Substitutions in a minibinder for ribosome-recycling factor

The target is ribosome-recycling factor from Thermomicrobium roseum.

Target sequence: MIDEILRDAEQRMKKSIELLRQELAGIRAGRAAPSLLEHLEVNYYGTPTPLNQLATISAPEARLLVVQVWDRNAVSAVEKAIRQSELGLNPSVDGQTLRIQLPPLTEERRRQLVKLVHEEVEETKVAIRNIRRDALADIKELLKNKEISEDDERRAEQRLQDLTNRYIAEADKLGKQKEHDILEI

Starting binder: MNRAELKQFRKTVTIGGANMPVMNAEEREEFKEYLEEALESDISDELRELTEEAVSLLEALKSARGDEAGELIGQIQEKAEAIVRQANKDLAQ

Computed backbone of the complex, before any changes:
Amino acid sequence: MIDEILRDAEQRMKKSIELLRQELAGIRAGRAAPSLLEHLEVNYYGTPTPLNQLATISAPEARLLVVQVWDRNAVSAVEKAIRQSELGLNPSVDGQTLRIQLPPLTEERRRQLVKLVHEEVEETKVAIRNIRRDALADIKELLKNKEISEDDERRAEQRLQDLTNRYIAEADKLGKQKEHDILEI
Amino acid sequence: MNRAELKQFRKTVTIGGANMPVMNAEEREEFKEYLEEALESDISDELRELTEEAVSLLEALKSARGDEAGELIGQIQEKAEAIVRQANKDLAQ
């Protein structure tokens, strides 16, 4: 009875948090990631070859991609492939290493993203509180129908509040982590 | 477009504009199609003009390479910022 109500509430709250996590993950904010270049085709000795088969690709900083080409004779072909791609990138070459600087976020873009993160977190917290309200109504119905005691109802409400507080805190944590990430890009 | 739909549109454009430098061709096409779909909705004249401009830039990007692609990406990001500003004005009214 009560345990089922609280279990259902927690499952719904977990779903709300997972949806928030997915939404925030979709905000890449122009952050450098090796996946941007991994499948770029390079003319390697006459054969179209994915870049990740010719080089180690890393993102040591938020707006920097580094491509370390394994075969020194392929460096020029790799540079050409990147420069002539639809990605609009301008690599700089030092030996077998190519460095690619991605454009920074403007202050306005950064501000718009932070506002969006705050709005998503607040919507999630509202959803969590609505779940609490629904569960509380179910618990009070059990009391009204004399299926539980007043002591049972009081204990269930405390458990529900503790559960709600934990998931509200998780939503805040995800938002703060994302906001800090956006500030570093 | 009702208030909830406009908020969702603003969200999608905010994310798409910020992600432009790291989108592949498929992601760019999806973003363009999303904007085209919004143009079929009842939106303000100001928002429509900006959105049409963004669509035109995204279409031009399909055949662009090198420095031209980089310039178009920047212009799309600027237009996305303007769309978000206009969406905020429309939501305030």
């Amino acid at each position: 009875m009560i345990d089922e109500i609280l279990r259902d509430a927690e499952q719904r709250m977990k779903k709300s948090i997972e949806l928030l996590r997915q939404e925030l993950a979709g905000i890449r904010a122009g952050r450098a990631a090796p996946s941007l270049l991994e499948h770029l085709e390079v003319n390697y000795y006459g054969t179209p070859t994915p870049l990740n088969q010719l080089a180690t690709i890393s993102a040591p900083e938020a707006r920097l991609l580094v491509v370390q080409v394994w075969d020194r004779n392929a460096v020029s072909a790799v540079e050409k492939a990147i420069r002539q791609s639809e990605l609009g990138l301008n690599p700089s070459v030092d030996g077998q290493t190519l460095r690619i600087q991605l454009p920074p976020l403007t202050e306005e873009r950064r501000r718009q993203l932070v506002k969006l993160v705050h709005e998503e977190v607040e919507e999630t917290k509202v959803a969590i509180r609505n779940i609490r309200r629904d569960a509380l109504a179910d618990i009070k119905e059990l009391l009204k129908n004399k299926e539980i005691s007043e002591d049972d109802e009081r204990r269930a409400e405390q458990r529900l509040q503790d559960l709600t507080n934990r998931y509200i805190a998780e939503a805040d944590k995800l938002g703060k982590q994302k906001e800090h990430d956006i500030l570093e890009i | 477009m009702n208030r909830a739909e406009l908020k969702q549109f603003r969200k999608t454009v905010t994310i798409g504009g910020a992600n432009m430098p790291v989108m592949n061709a498929e992601e760019r096409e999806e973003f363009k199609e999303y904007l085209e779909e919004a143009l079929e909705s009842d939106i303000s004249d100001e928002l429509r003009e900006l959105t049409e401009e963004a669509v035109s830039l995204l279409e031009a990007l399909k055949s662009a390479r090198g420095d031209e692609a980089g310039e178009l990406i920047g212009q799309i990001q600027e237009k996305a910022e303007a769309i978000v500003r206009q969406a905020n004005k429309d939501l305030a009214q």

Every structure and binding outcome here is a computed prediction, not a measurement.

The first variant is Ser56Ala, in the binder's third helix, where the serine has no lasting contact with the target. It likely makes a slightly tighter binder than the start, and becomes the working design. The alanine makes no lasting contact either, so any benefit may come from its preference for helices.

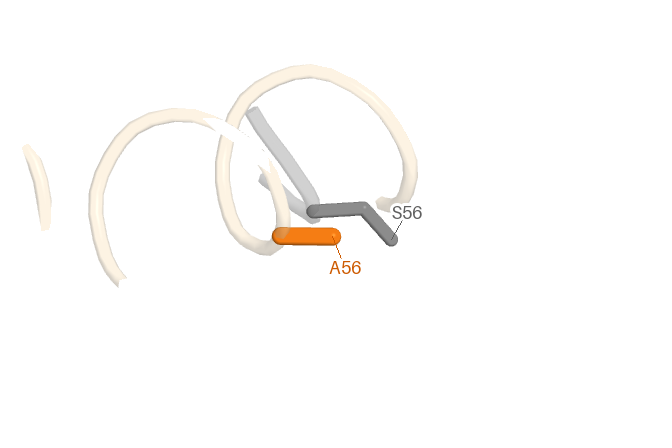
Ser56Ala, with the old side chain gray and the new one orange; target residues, otherwise blue, are too distant to appear. These views use one predicted model apiece and draw its polar contacts as dashes; some don't hold up in repeat predictions, and the text doesn't count them.

Arg65Lys changes a loop residue resting against target Ser85 and Glu86. Relative to the working design, it seems to disfavor complex formation in the model. Lysine keeps the charge but only grazes this stretch, suggesting that charge alone cannot replace arginine's packing.

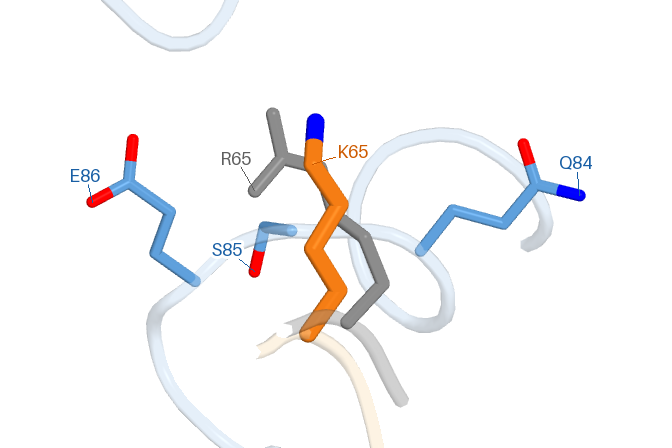
Arg65Lys beside target Gln84, Ser85 and Glu86.

Thr14Ala + Gly70Ala alters a first-helix threonine lying against target Gln112, Leu113 and Leu116, and a fourth-helix glycine brushing target Gly88. With this pair, predicted binding weakens. Ala70 settles against Gly88, while Ala14 gives up most of the threonine's packing. That loss may contribute, but the two effects cannot be separated.

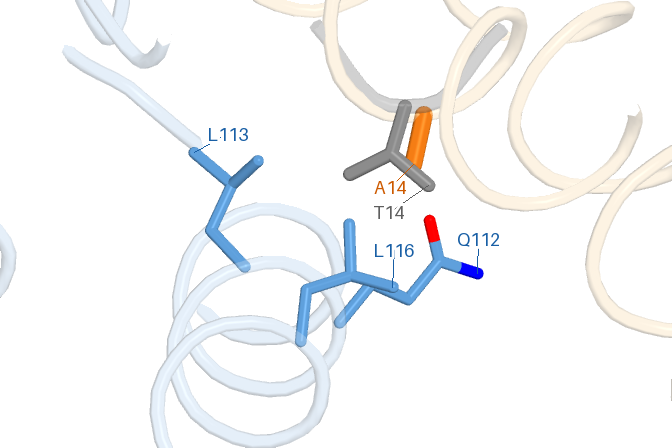
Thr14Ala beside target Gln112, Leu113 and Leu116.

Consider Glu29Gln + Asn88Glu. Glu29, in the second helix, has no regular target partner, while Asn88, in the fourth, leans on target Lys115. Predicted affinity is slightly lowered. Glu88 forms salt bridges with target Arg111 and Lys115, and Gln29 stays out of contact, so the new interactions do not explain the dip.

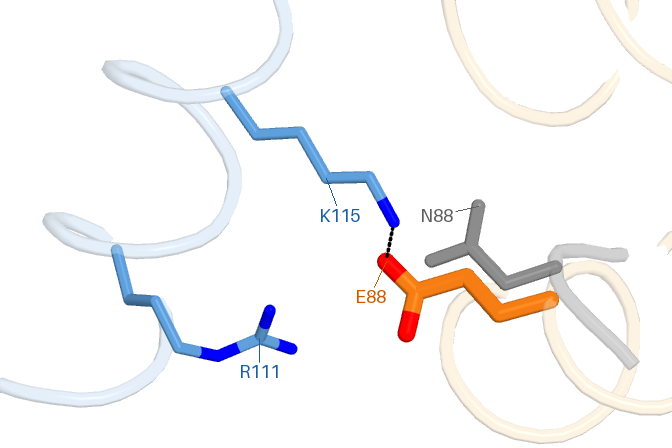
Asn88Glu beside target Arg111 and Lys115.

Gly17Glu adds a side chain where the first helix skims target Arg109. Against the working design, it likely loses on predicted binding. The glutamate packs against Arg109 and forms a salt bridge with it, but binder Glu81 loses its backbone hydrogen bond to target Gln112. Since Glu81 also pairs with Arg109, the acids may compete.

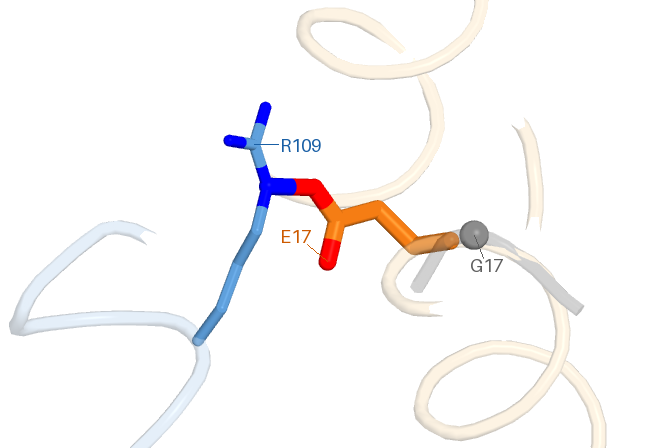
Gly17Glu beside target Arg109.

Gly70Ala + Asn88Glu revisits the glycine near target Gly88 and the asparagine against target Lys115. The binder is expected to bind about as tightly as the working design, which stays unchanged. Ala70 makes only glancing contact, and Glu88 again bridges to target Arg111 and Lys115. Such charge pairs may barely repay the cost of shedding water.

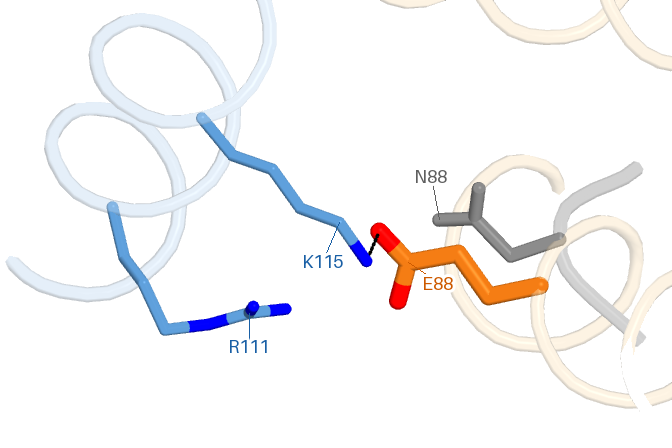
Asn88Glu with target Arg111 and Lys115.

Asn19Asp + Asp67Glu changes a first-helix asparagine hydrogen-bonded to the backbone of target Gly30, and a fourth-helix aspartate grazing target Asn90. The pair likely makes a tighter binder in the model, and both substitutions join the working design. Asp19 hydrogen-bonds to the backbone of target Ala29 and Gly30, and adds packing and a salt bridge with target Arg28, which also pairs with binder Glu27. Glu67 has no lasting contact. An acid suited to this positively charged loop is the plausible explanation, although neither substitution is tested alone.

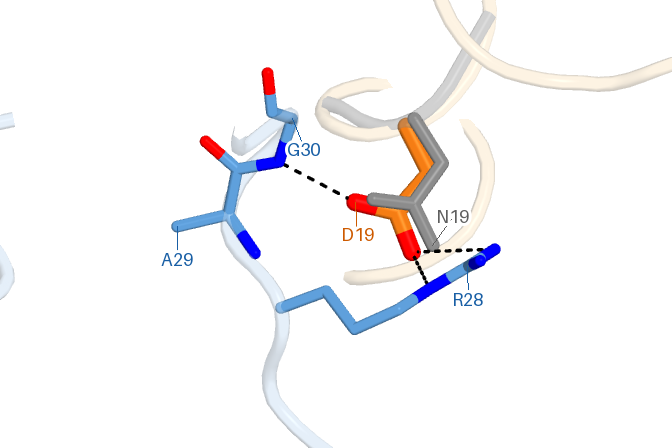
Asn19Asp beside target Arg28, Ala29 and Gly30.

Asn88Glu now comes by itself, replacing an asparagine that only brushes target Lys115 in the updated design. It seems to leave modelled complex formation unaffected and is not kept. Glu88 gains packing and a salt bridge with Lys115, but binder Arg85 stops packing against target Glu108, perhaps offsetting the gain.

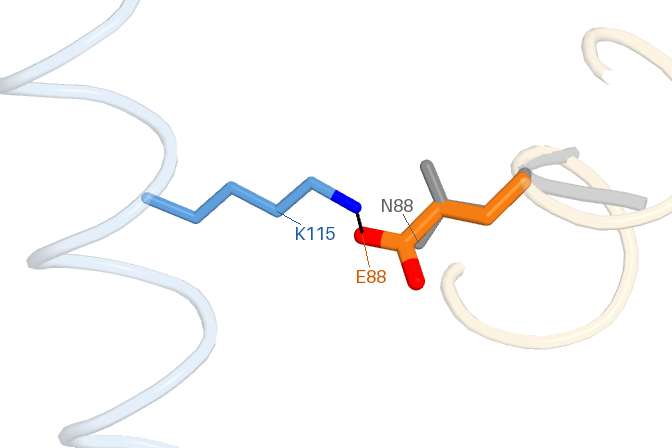
Asn88Glu beside target Lys115.

Ala18Leu enlarges a first-helix residue that sits against target Leu113. With it, predicted binding weakens sharply. Leucine reaches target Ala29, Leu105, Arg109 and Leu113, yet binder Thr14 loses its packing against Leu113, and binder Arg65 slips off target Gln84 and Ser85. The larger side chain may act as a wedge, gaining local contacts while disturbing the wider fit.

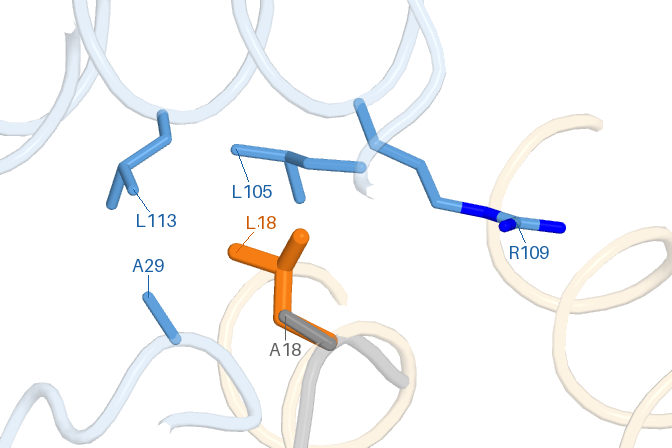
Ala18Leu among target Ala29, Leu105, Arg109 and Leu113.

Next is Glu37Lys + Glu67Pro + Gly70Ala + Asn88Glu. Neither original glutamate holds a target contact, while Gly70 and Asn88 lightly touch target Gly88 and Lys115, respectively. The variant likely ties on predicted binding, and the working design stands. Ala70 rests against Gly88 and Glu88 pairs with target Arg111 and Lys115, again without evident benefit. Lys37 and Pro67 find no partner.

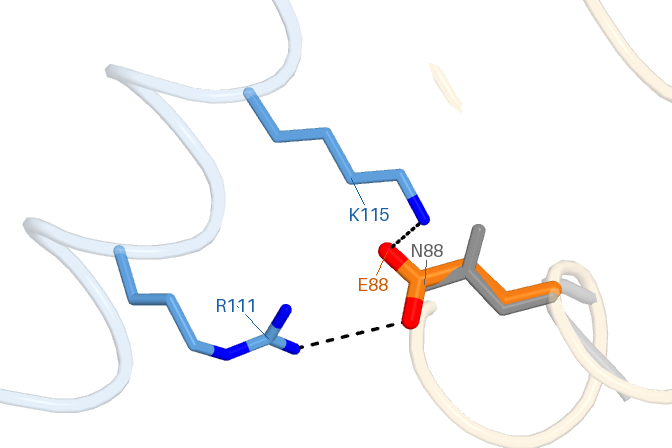
Asn88Glu near target Arg111 and Lys115.

Glu78Trp replaces a fourth-helix residue that just reaches target Arg109. The binder is expected to bind about as tightly, and the substitution is set aside. Tryptophan makes no lasting target contact, which probably leaves its large ring with nothing to contribute.

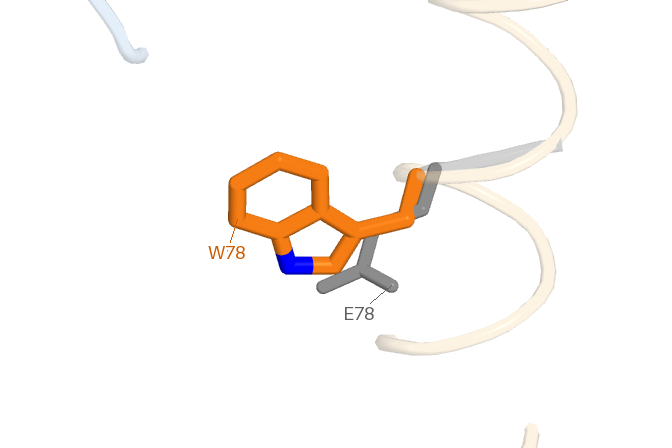
Glu78Trp, with no target residue near enough to be drawn.

In Thr14Ala + Gly16Ala + Glu30Ala + Ala60Glu, spread over the first three helices, only the threonine starts with regular contacts, against target Gln112 and Leu113. The combination seems to slightly favor complex formation in the model, and becomes the working design. Ala14 merely skims target Leu113 and Leu116, and the other new residues stay off the target. Binder Val22 gains packing against target Leu36, but other packing is lost, so contacts offer no clear explanation. Ala16 may stabilize the first helix, though no variant isolates it.

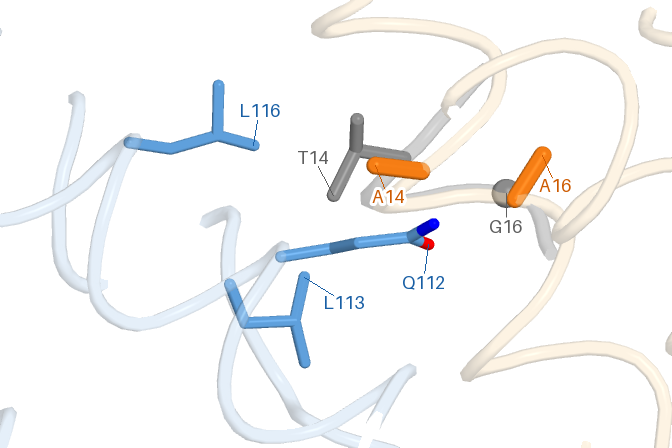
Thr14Ala and Gly16Ala with target Gln112, Leu113 and Leu116.

Pro21Met changes a loop residue lying against target Pro103. Predicted binding holds steady, and the proline stays. Methionine rests against the same partner, suggesting that either nonpolar side chain can serve here.

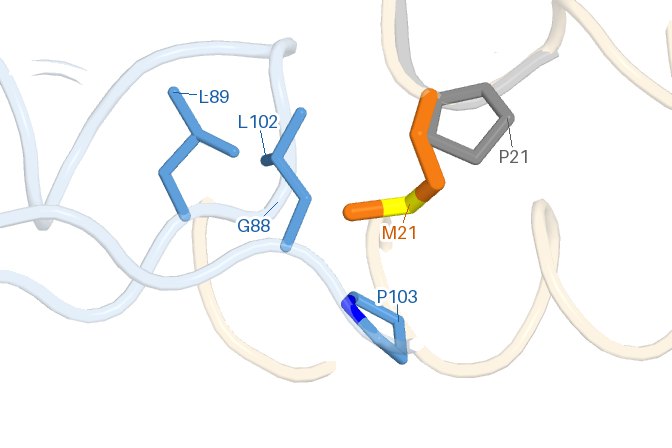
Pro21Met with target Gly88, Leu89, Leu102 and Pro103.

Consider Asp19Asn + Glu81Asp. Asp19 engages the target loop from Arg28 to Gly30. Glu81, in the fourth helix, hydrogen-bonds to target Thr106, packs against Glu108 and Arg109, pairs with the latter's charge and makes a backbone hydrogen bond to Gln112. Relative to the working design, predicted affinity is lowered. Asn19 keeps its hydrogen bonds but loses the packing and salt bridge with target Arg28. Asp81 keeps Arg109 but loses the bonds to Thr106 and Gln112. Both the missing charge and the shorter reach could matter.

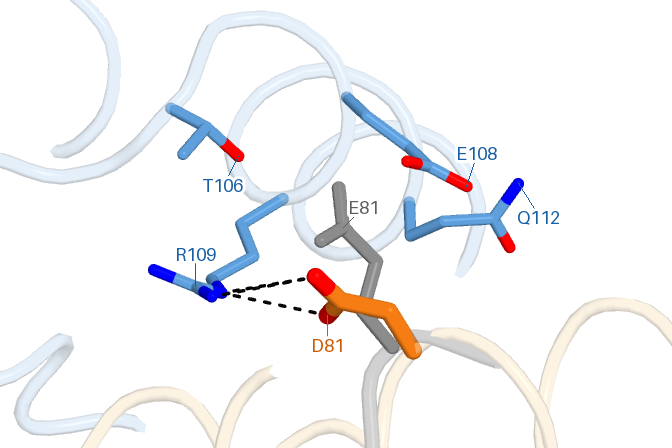
Glu81Asp among target Thr106, Glu108, Arg109 and Gln112.

Ala64Leu + Arg65His alters the loop where the alanine grazes target Glu86 and the arginine lies against Ser85 and Glu86. It likely ties on predicted binding and is not adopted. Leu64 has no lasting contact, His65 rests against target Gln84, and binder Gly66 moves its backbone hydrogen bond from target Ser85 to Arg83. New hydrogen bonds to target Leu87 and Asn90 may help compensate for the lost arginine contacts.

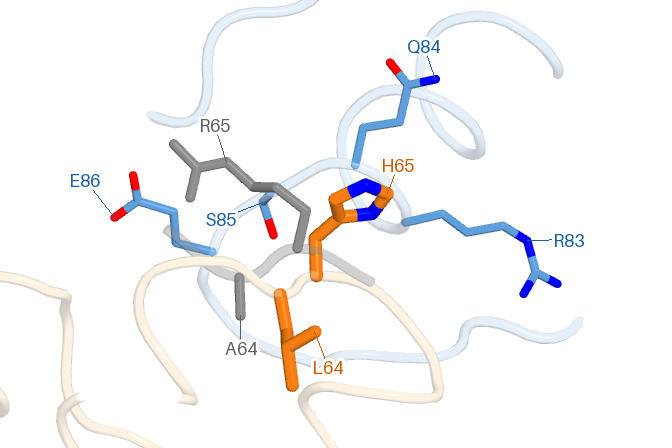
Ala64Leu and Arg65His beside target Arg83, Gln84, Ser85 and Glu86.

The best design overall carries Thr14Ala + Gly16Ala + Asn19Asp + Glu30Ala + Ser56Ala + Ala60Glu + Asp67Glu. It is predicted to bind far better than the start, with a confidently modelled interface.

Final binder: MNRAELKQFRKTVAIAGADMPVMNAEEREAFKEYLEEALESDISDELRELTEEAVALLEELKSARGEEAGELIGQIQEKAEAIVRQANKDLAQ

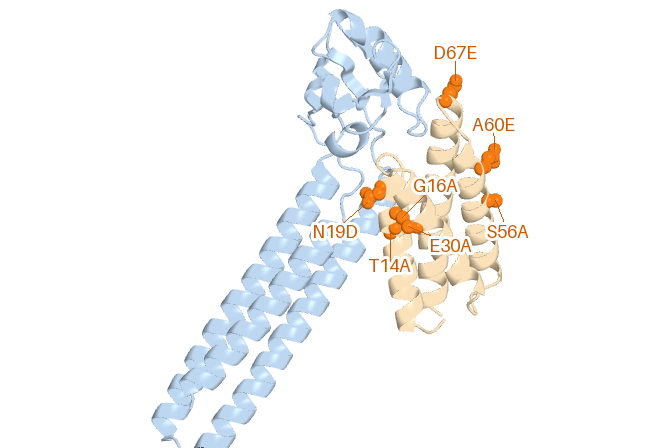
The final complex, with the target pale blue, the binder pale orange and the substituted side chains as orange spheres.

For this target, the predictions favor acids placed to meet its Arg28 and Arg109. At binder position 19 that means aspartate, which combines a salt bridge with hydrogen bonds to the target backbone and is supported by binder Glu27. At position 81 it means glutamate, long enough to reach target Thr106 as well. Both preferences are inferred from paired substitutions. The predictions also favor a small residue at 18, arginine over lysine at 65 and, slightly, alanine at 56, while position 21 accepts proline or methionine.

Other binder residues carry the modelled interface but remain untested. Arg10, Lys11 and Arg85 pair with target glutamates, and nonpolar Ile15, Val22 and Val84 rest against target Ile27, Leu36 and Gln112, respectively.

The predictions argue most strongly against leucine's bulk at 18, and also against glutamate at 17. Extra salt bridges from 88 and a tryptophan at 78 bring no predicted gain, so a new contact is best judged by what happens to the whole interface.